User: The target is YvrE, a sugar lactone lactonase from Rhodobacterales: MTYDIVDALFVPLTQTRAKLGESPVWSDAHDAIWWVDIQGHKVLRTTLAGETQAWTTPEMPGFVQCIGRDVFIGMQSGIFVFDDQAATFHKVAPLYLENQRFNDACTDAQGRIWAGTMDIDNQHANGVLYLFDPAALTLTSKAEGSRTINGLAWDNRNQRLFFSDSHPSIQTVWTVKINQHDTMSPRTVFARFDDLSGRPDGAAIDAKGRYWIAGVGGGAIYCFEPDGTLGTKYNVPFQSPTKPAFVPPDNHAMVLTSFTDNGDDGKLGIYRGDL

The starting design is a 66-residue minibinder: MAPFRAPPGLTPEQRERYRRRARRYFERKAARRGGRMPEGVDPAVAQWYFERRGALPSAAELLAED

Predicted structure:
Amino acid sequence: MTYDIVDALFVPLTQTRAKLGESPVWSDAHDAIWWVDIQGHKVLRTTLAGETQAWTTPEMPGFVQCIGRDVFIGMQSGIFVFDDQAATFHKVAPLYLENQRFNDACTDAQGRIWAGTMDIDNQHANGVLYLFDPAALTLTSKAEGSRTINGLAWDNRNQRLFFSDSHPSIQTVWTVKINQHDTMSPRTVFARFDDLSGRPDGAAIDAKGRYWIAGVGGGAIYCFEPDGTLGTKYNVPFQSPTKPAFVPPDNHAMVLTSFTDNGDDGKLGIYRGDL
Amino acid sequence: MAPFRAPPGLTPEQRERYRRRARRYFERKAARRGGRMPEGVDPAVAQWYFERRGALPSAAELLAED
């Protein structure tokens, strides 16, 4: 079994550094990348020219997702919409997360947000996968019993949801099918990290249906073919990448969040090489 | 759930009708999409949210007779 290895020279996109950078998403409406610093209690907006604006969140943010011009932030007391012109946060889906936080999220093709929670102390398998529908402000529990929900991505080409559990005892990525009633099929193993560097963290799907996932603590991003075959390992210039996101033009460039760990400084990197 | 906040300039009767119809509108919208609004959503926030998206009927539309 062989796969390609590429040294991907991510360079800093901005001078801003995060304690725990996460959840980068491109917004056409804002012509910018939205991301969070979970431990720094900030939501940030960074242009491709590297200009960054940041706002202090009222609670620990776990994710940011964009639907049109709306900016949604998962925080400890629920899901908020952020009005960036007024710099105000509005709770649109209350959910009290006792000793938990949101960790990862993705948007599906219907404009809904799939979001996972985790136990802050990593002691309990009480993580929940939620489905949030911004069109009606509904929030529904879809799966329970995870430790560290990560790797969320919607694969529109194959009509499936990716999710993982990053916990060291699990380190597995699964797929599920979602039927017309939003019922999840039994999960299917897609990839295991037992023989890969790092643990499965945030992910994205490219235009070819390939699954890209950060190996946090392993200094790498992995690109999997739709069938689960590892095609390419990208070595990155920091040990703790957290989540990739594709950005213009034509989604041929990639940004990558990271956090401060083991000599890393929590940069937001950009790679404009071949993907 | 707290009552929806009616816009200024309505009579007391119009304000009560607005609140009732706005609540029903949100409940029907959630049900049509297979879910329920989370408990404890501030109706003023929900109203503000749907208005900024152009997804809430105006006060005139909510107060109109069928």
């Amino acid at each position: 079994m062989t796969y390609d290895i590429v040294d991907a020279l991510f360079v800093p996109l901005t001078q801003t550094r995060a304690k725990l950078g996460e959840s980068p998403v491109w917004s056409d409406a804002h012509d910018a990348i939205w991301w969070v610093d979970i431990q720094g209690h900030k939501v940030l907006r960074t242009t491709l020219a590297g200009e960054t604006q940041a706002w202090t969140t009222p609670e620990m943010p776990g994710f940011v997702q964009c639907i049109g011009r709306d900016v949604f932030i998962g925080m400890q007391s629920g899901i908020f919409v952020f009005d960036d012109q007024a710099a105000t946060f509005h709770k649109v889906a209350p959910l009290y997360l006792e000793n938990q936080r949101f960790n990862d999220a993705c948007t599906d093709a219907q404009g809904r947000i799939w979001a996972g929670t985790m136990d802050i102390d990593n002691q309990h398998a009480n993580g929940v996968l939620y489905l949030f529908d911004p069109a009606a402000l509904t929030l529904t529990s879809k799966a329970e019993g995870s430790r560290t929900i990560n790797g969320l991505a919607w694969d529109n080409r194959n009509q499936r949801l990716f999710f993982s559990d990053s916990h060291p005892s699990i380190q597995t990525v699964w797929t599920v099918k979602i039927n017309q009633h939003d019922t999840m099929s039994p999960r299917t193993v897609f990839a295991r990290f037992d023989d890969l560097s790092g643990r499965p963290d945030g992910a994205a799907i490219d235009a070819k249906g390939r699954y890209w996932i950060a190996g946090v603590g392993g200094g790498a991003i992995y690109c999997f073919e739709p069938d689960g075959t590892l095609g390419t390992k990208y070595n990155v210039p920091f040990q703790s990448p957290t989540k990739p996101a594709f950005v213009p033009p034509d989604n041929h460039a990639m940004v990558l969040t990271s956090f401060t760990d083991n000599g890393d400084d929590g940069k937001l990197g950009i790679y404009r090489g071949d993907l | 759930m707290a009552p929806f906040r009616a816009p200024p300039g309505l009579t007391p009767e119009q304000r009560e009708r607005y609140r009732r119809r706005a609540r029903r509108y949100f409940e029907r919208k959630a049900a049509r999409r297979g879910g329920r609004m989370p408990e404890g959503v501030d109706p003023a926030v929900a109203q503000w949210y749907f208005e900024r998206r152009g997804a809430l009927p105006s006060a005139a539309e909510l107060l109109a007779e069928d």

How does it sit on the target?

Model: Binder helix 2 supplies most of the interface. Its V45 and W48 rest against target H90, with W48 also reaching target V81. Binder Y49 lies among target F72, V92, P134 and L137 and hydrogen-bonds to the P134 backbone, while binder F50 covers target A135, A136 and L137. Binder R52 forms salt bridges with target D70 and D83, and binder R53 with D70.

From helix 1, K29 meets target A136 and R33 pairs with target D133. In the connecting loop, P38 and V41 lean on target P94. All structures and outcomes here are computed predictions, not measurements.

User: With that design as the incumbent, what does the binder change R36S do?

Model: R36S leaves computed binding about level, so the incumbent stays. Arginine grazes target T138 and L139, and serine only T138, suggesting that the long, charged side chain contributes little.

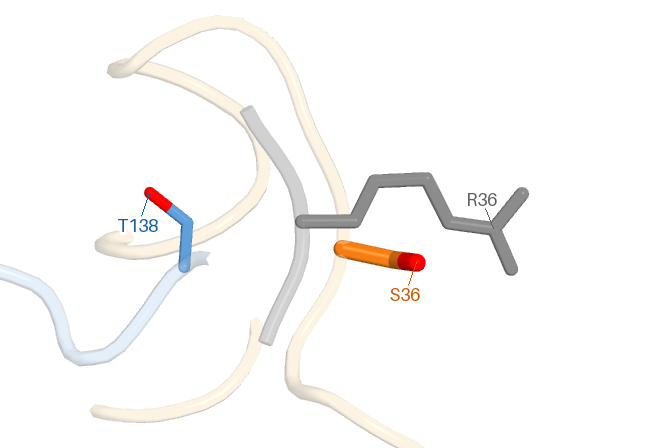
R36S beside target T138, with the old side chain gray, the new one orange and the target blue. Here and below, any dashes link polar atoms that lie close in one sampled model; the text counts only contacts that most of the models share.

User: What about E39D?

Model: E39D is predicted to be tolerated, without a gain, and is not kept. Either acidic side chain merely brushes target P94 from the loop.

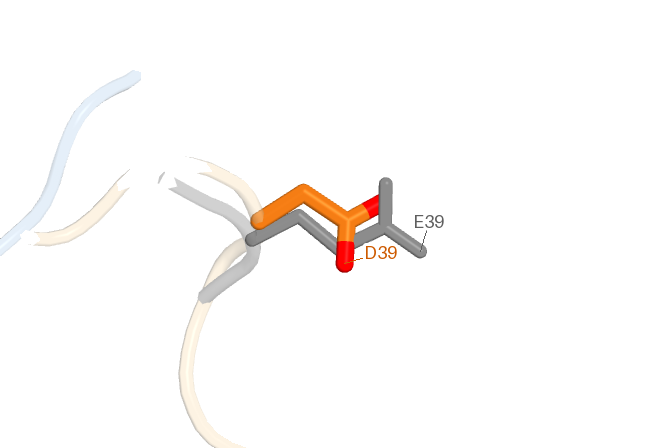
E39D, with no target residue near enough to draw.

User: And G40A with R52H?

Model: With G40A and R52H, the modelled interface deteriorates. Binder A40 settles against target P94, and binder V41 gains target V92, but the salt bridges from position 52 to target D70 and D83 vanish. Histidine is shorter and mostly neutral, and that loss probably outweighs the added packing.

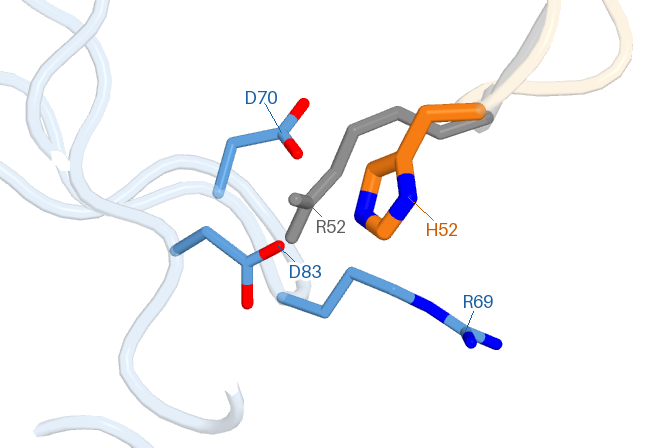
R52H with target R69, D70 and D83.

User: How does the R36W, E39M mutant fare?

Model: R36W with E39M is expected to hurt. Tryptophan lies against target A136 and hydrogen-bonds to its backbone, while methionine, like glutamate, skims target P94. However, binder R33 loses target A135 and binder P38 loses target A93, so accommodating the ring may displace its neighbours.

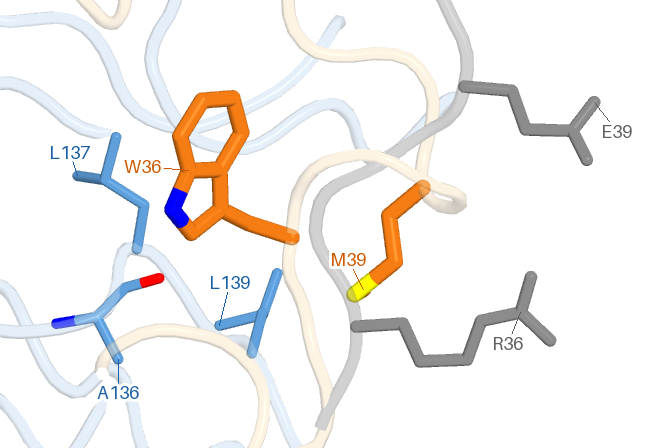
R36W and E39M near target A136, L137 and L139, with the old binder laid onto the new pose.

User: What happens with R36N and F50L?

Model: Computed binding goes down sharply for R36N with F50L. No reliable pose emerges, so the new contacts are unknown. Since position 36 accepts serine, the likelier cause is removing the aromatic ring from target A135, A136 and L137.

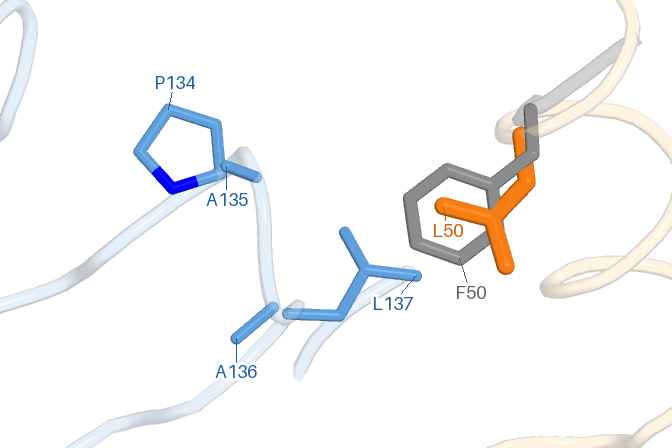
F50L with target P134, A135, A136 and L137.

User: And V45Y with W48H?

Model: V45Y with W48H is predicted to be severely damaging, leaving the binder's placement uncertain. Tyrosine may crowd target H90, or the smaller, more polar histidine may fail to cover target V81 and H90 as tryptophan does.

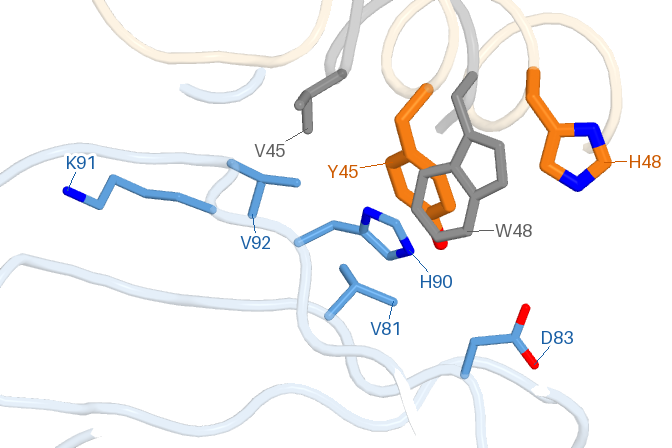
V45Y and W48H with target V81, D83, H90, K91 and V92.

User: What does K29L with R36S do?

Model: The modelled interface improves with K29L and R36S, and this mutant becomes the incumbent. Leucine contacts target A136 as lysine does, and serine stays at the edge of target T138. Because R36S alone is neutral, K29L likely supplies the gain, plausibly because a nonpolar side chain better suits alanine's methyl group.

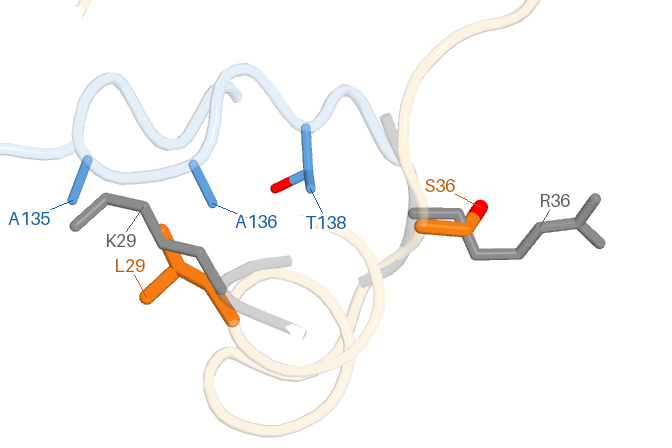
K29L and R36S with target A135, A136 and T138.

User: From there, what about V41I and F50Y?

Model: V41I with F50Y sends computed binding down. Isoleucine adds target V92 and L137 to its P94 contact. Tyrosine keeps target L137 and hydrogen-bonds to the backbone of target A135, but gives up phenylalanine's packing on both target alanines. Binder W48 and R53 gain contacts, while binder R33 and P38 lose some. The hydroxyl may be a poor trade for nonpolar coverage, though neither change is isolated.

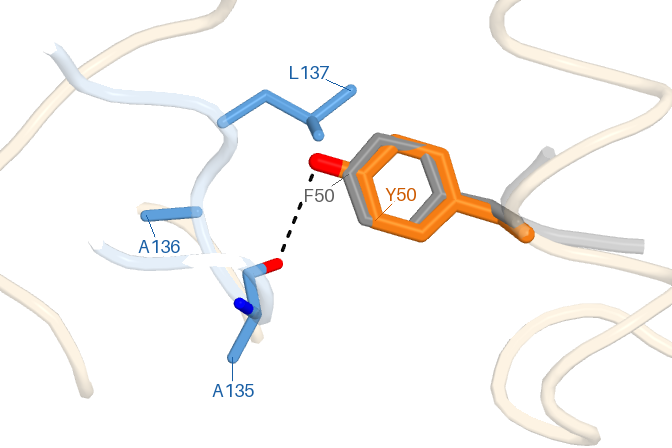
F50Y with target A135, A136 and L137.

User: And M37P?

Model: M37P is expected to hurt. Methionine lightly touches target A136 and T138, proline only T138, and binder P38 comes off target P94. Proline's restricted backbone may bend the loop unfavourably here.

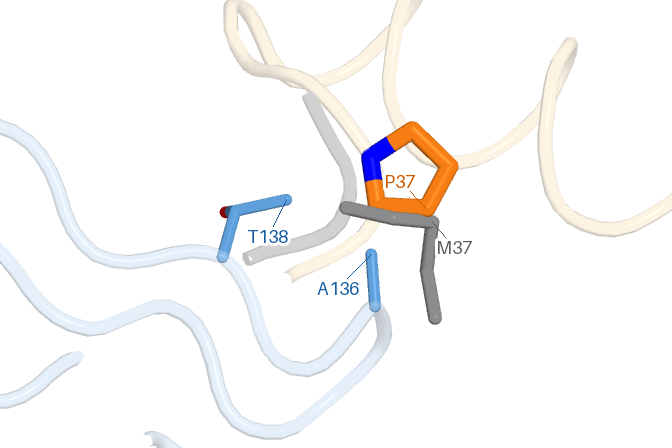
M37P with target A136 and T138.

User: How about E39P with V41F?

Model: E39P with V41F is predicted to be advantageous, and both changes join the incumbent. The contacts do not explain why: position 39 still grazes target P94, phenylalanine engages P94 less than valine does, and binder R52 loses its bridge to target D70. Proline might steady a useful loop shape.

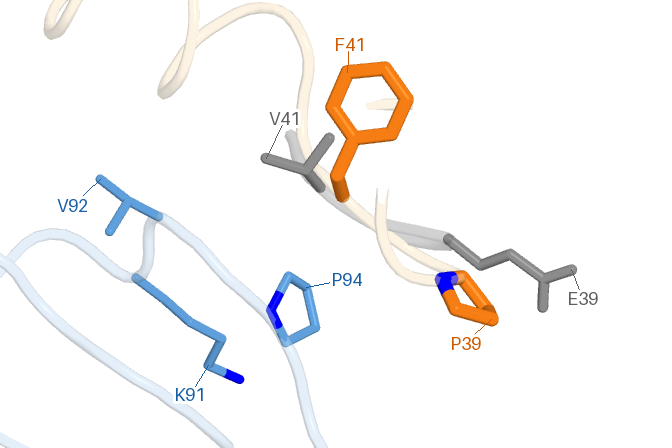
V41F and E39P with target K91, V92 and P94.

User: What follows from L29E and W48Y?

Model: The modelled interface deteriorates greatly under L29E and W48Y, with no dependable binding arrangement. Glutamate would put a charge beside nonpolar target A136, and tyrosine offers target V81 and H90 less ring surface. Either could be responsible.

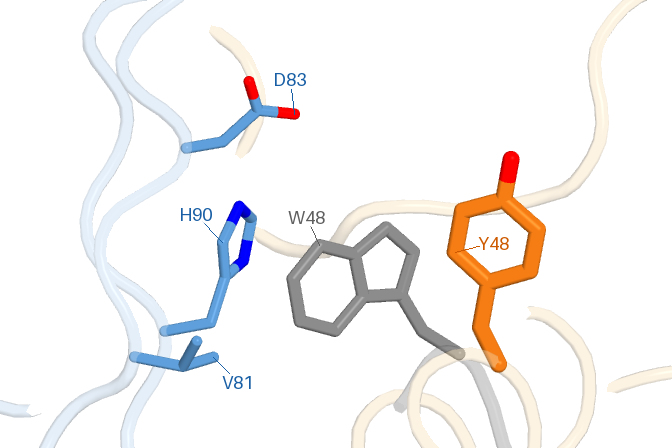
W48Y with target V81, D83 and H90.

User: And F26M?

Model: F26M makes essentially no difference to computed binding, so the incumbent stands. Neither side chain holds a target contact. Binder Y49 gains target V81 and P134 while binder F50 loses target A135, shifts that may cancel.

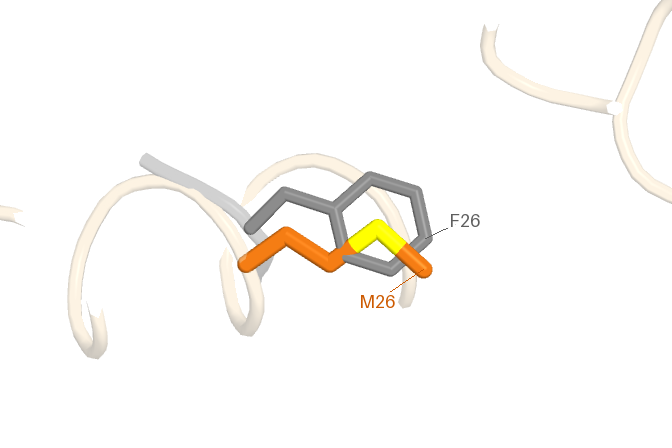
F26M, with no target residue within drawing range.

User: What about A30T with M37K?

Model: A30T with M37K is expected to hurt badly. Threonine sits closer against target T138 than alanine does, position 37 stays unengaged, binder Y49 gains packing, and binder R52 regains target D70. These contacts leave the drop unexplained.

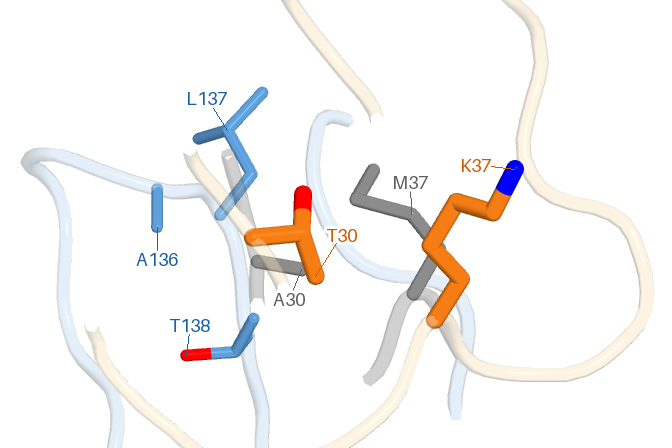
A30T and M37K with target A136, L137 and T138.

User: How does L29F with W48F do?

Model: For L29F with W48F, computed binding goes far down, and the binder cannot be placed with confidence. Phenylalanine may be too bulky beside target A136, or too small to replace tryptophan over target V81 and H90.

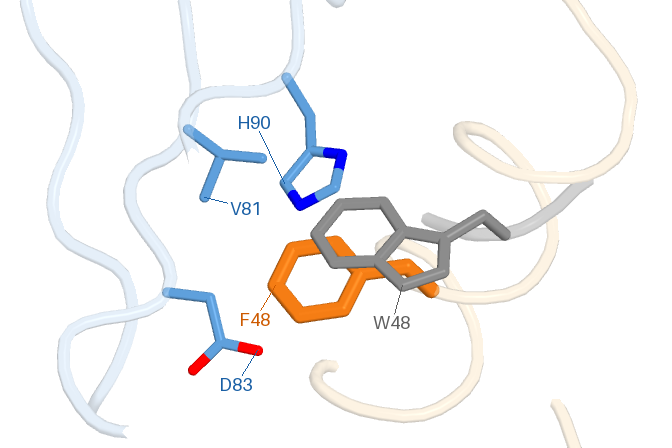
W48F with target V81, D83 and H90.

User: And L56F?

Model: L56F is expected to help and is carried into the incumbent. Neither residue has a lasting target contact, and binder R33 loses target A136, so the benefit may be indirect, perhaps through packing within the binder.

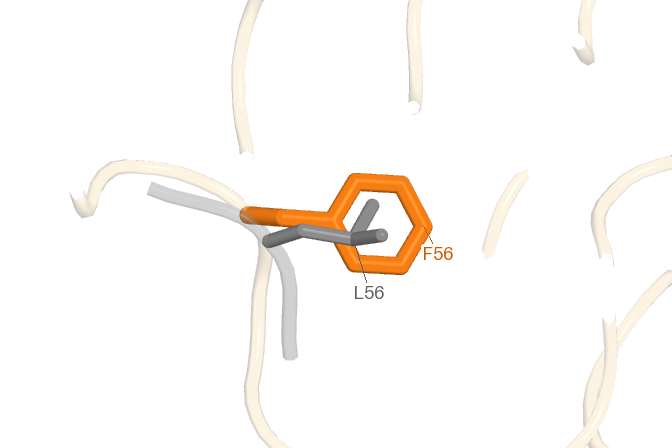
L56F, with no target residue close enough to show.

User: What does R33V do?

Model: R33V is predicted to be damaging. Arginine rests against target A135 and forms a salt bridge with target D133, whereas valine only skims target D133, A136 and T138. Binder Y49 gains target V81, apparently too little to replace the lost reach and charge.

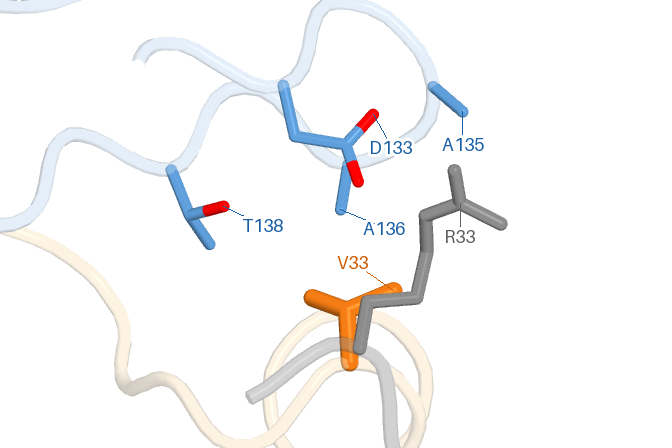
R33V with target D133, A135, A136 and T138.

User: And F41V with F50Y?

Model: F41V with F50Y makes the modelled interface deteriorate steeply. Valine restores packing on target P94, while tyrosine trades packing on target A135 and A136 for hydrogen bonds to their backbone. Despite gains elsewhere, binder R33 loses packing on target D133 and binder V45 leaves target V92. Both F50Y mutants fare worse, casting suspicion on the hydroxyl, though removing F41 may also matter.

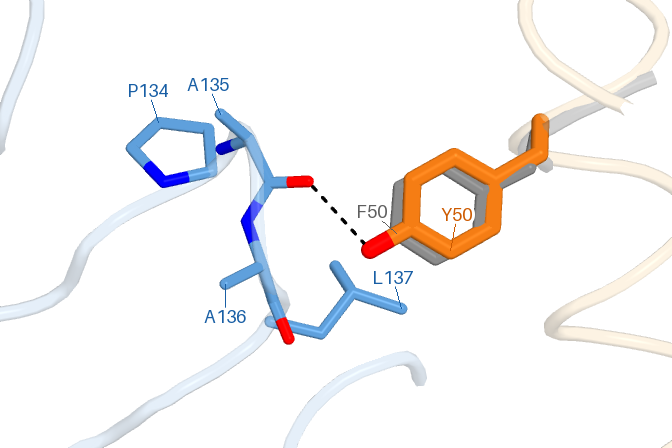
F50Y with target P134, A135, A136 and L137.

User: Which design is best overall?

Model: The incumbent carrying K29L, R36S, E39P, V41F and L56F has a confidently modelled interface and far better predicted binding than the start. Its sequence is: MAPFRAPPGLTPEQRERYRRRARRYFERLAARRGGSMPPGFDPAVAQWYFERRGAFPSAAELLAED

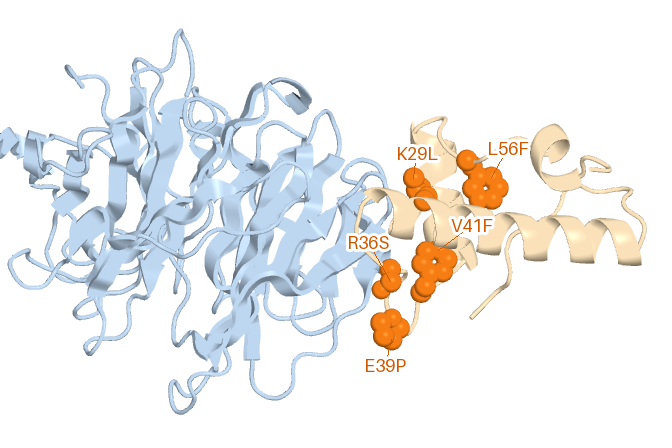
The final complex, with the target pale blue, the binder pale orange and side chains that differ from the start as orange spheres.

User: What does this target want from a binder?

Model: The predictions favor an aromatic core on helix 2: W48 over target V81 and H90, Y49 against target F72, V92 and L137, and F50 across target A135 to L137, with V45 alongside on target V92. Y49 is never varied, and the others change only in pairs, so their individual roles are inferred.

Around that core, they favor long, positive side chains facing target acids: binder R33 at D133, R52 at D83 and R53 at D70, with the clearest evidence for R33. Binder L29 appears to suit target A136. Binder P39 with F41, and F56, are expected to help despite little direct contact.

The predictions argue against shrinking binder W48, replacing F50 with leucine or tyrosine, removing R33 or R52, placing proline at 37, or combining A30T with M37K. Extra contacts or hydrogen bonds alone do not ensure better computed binding.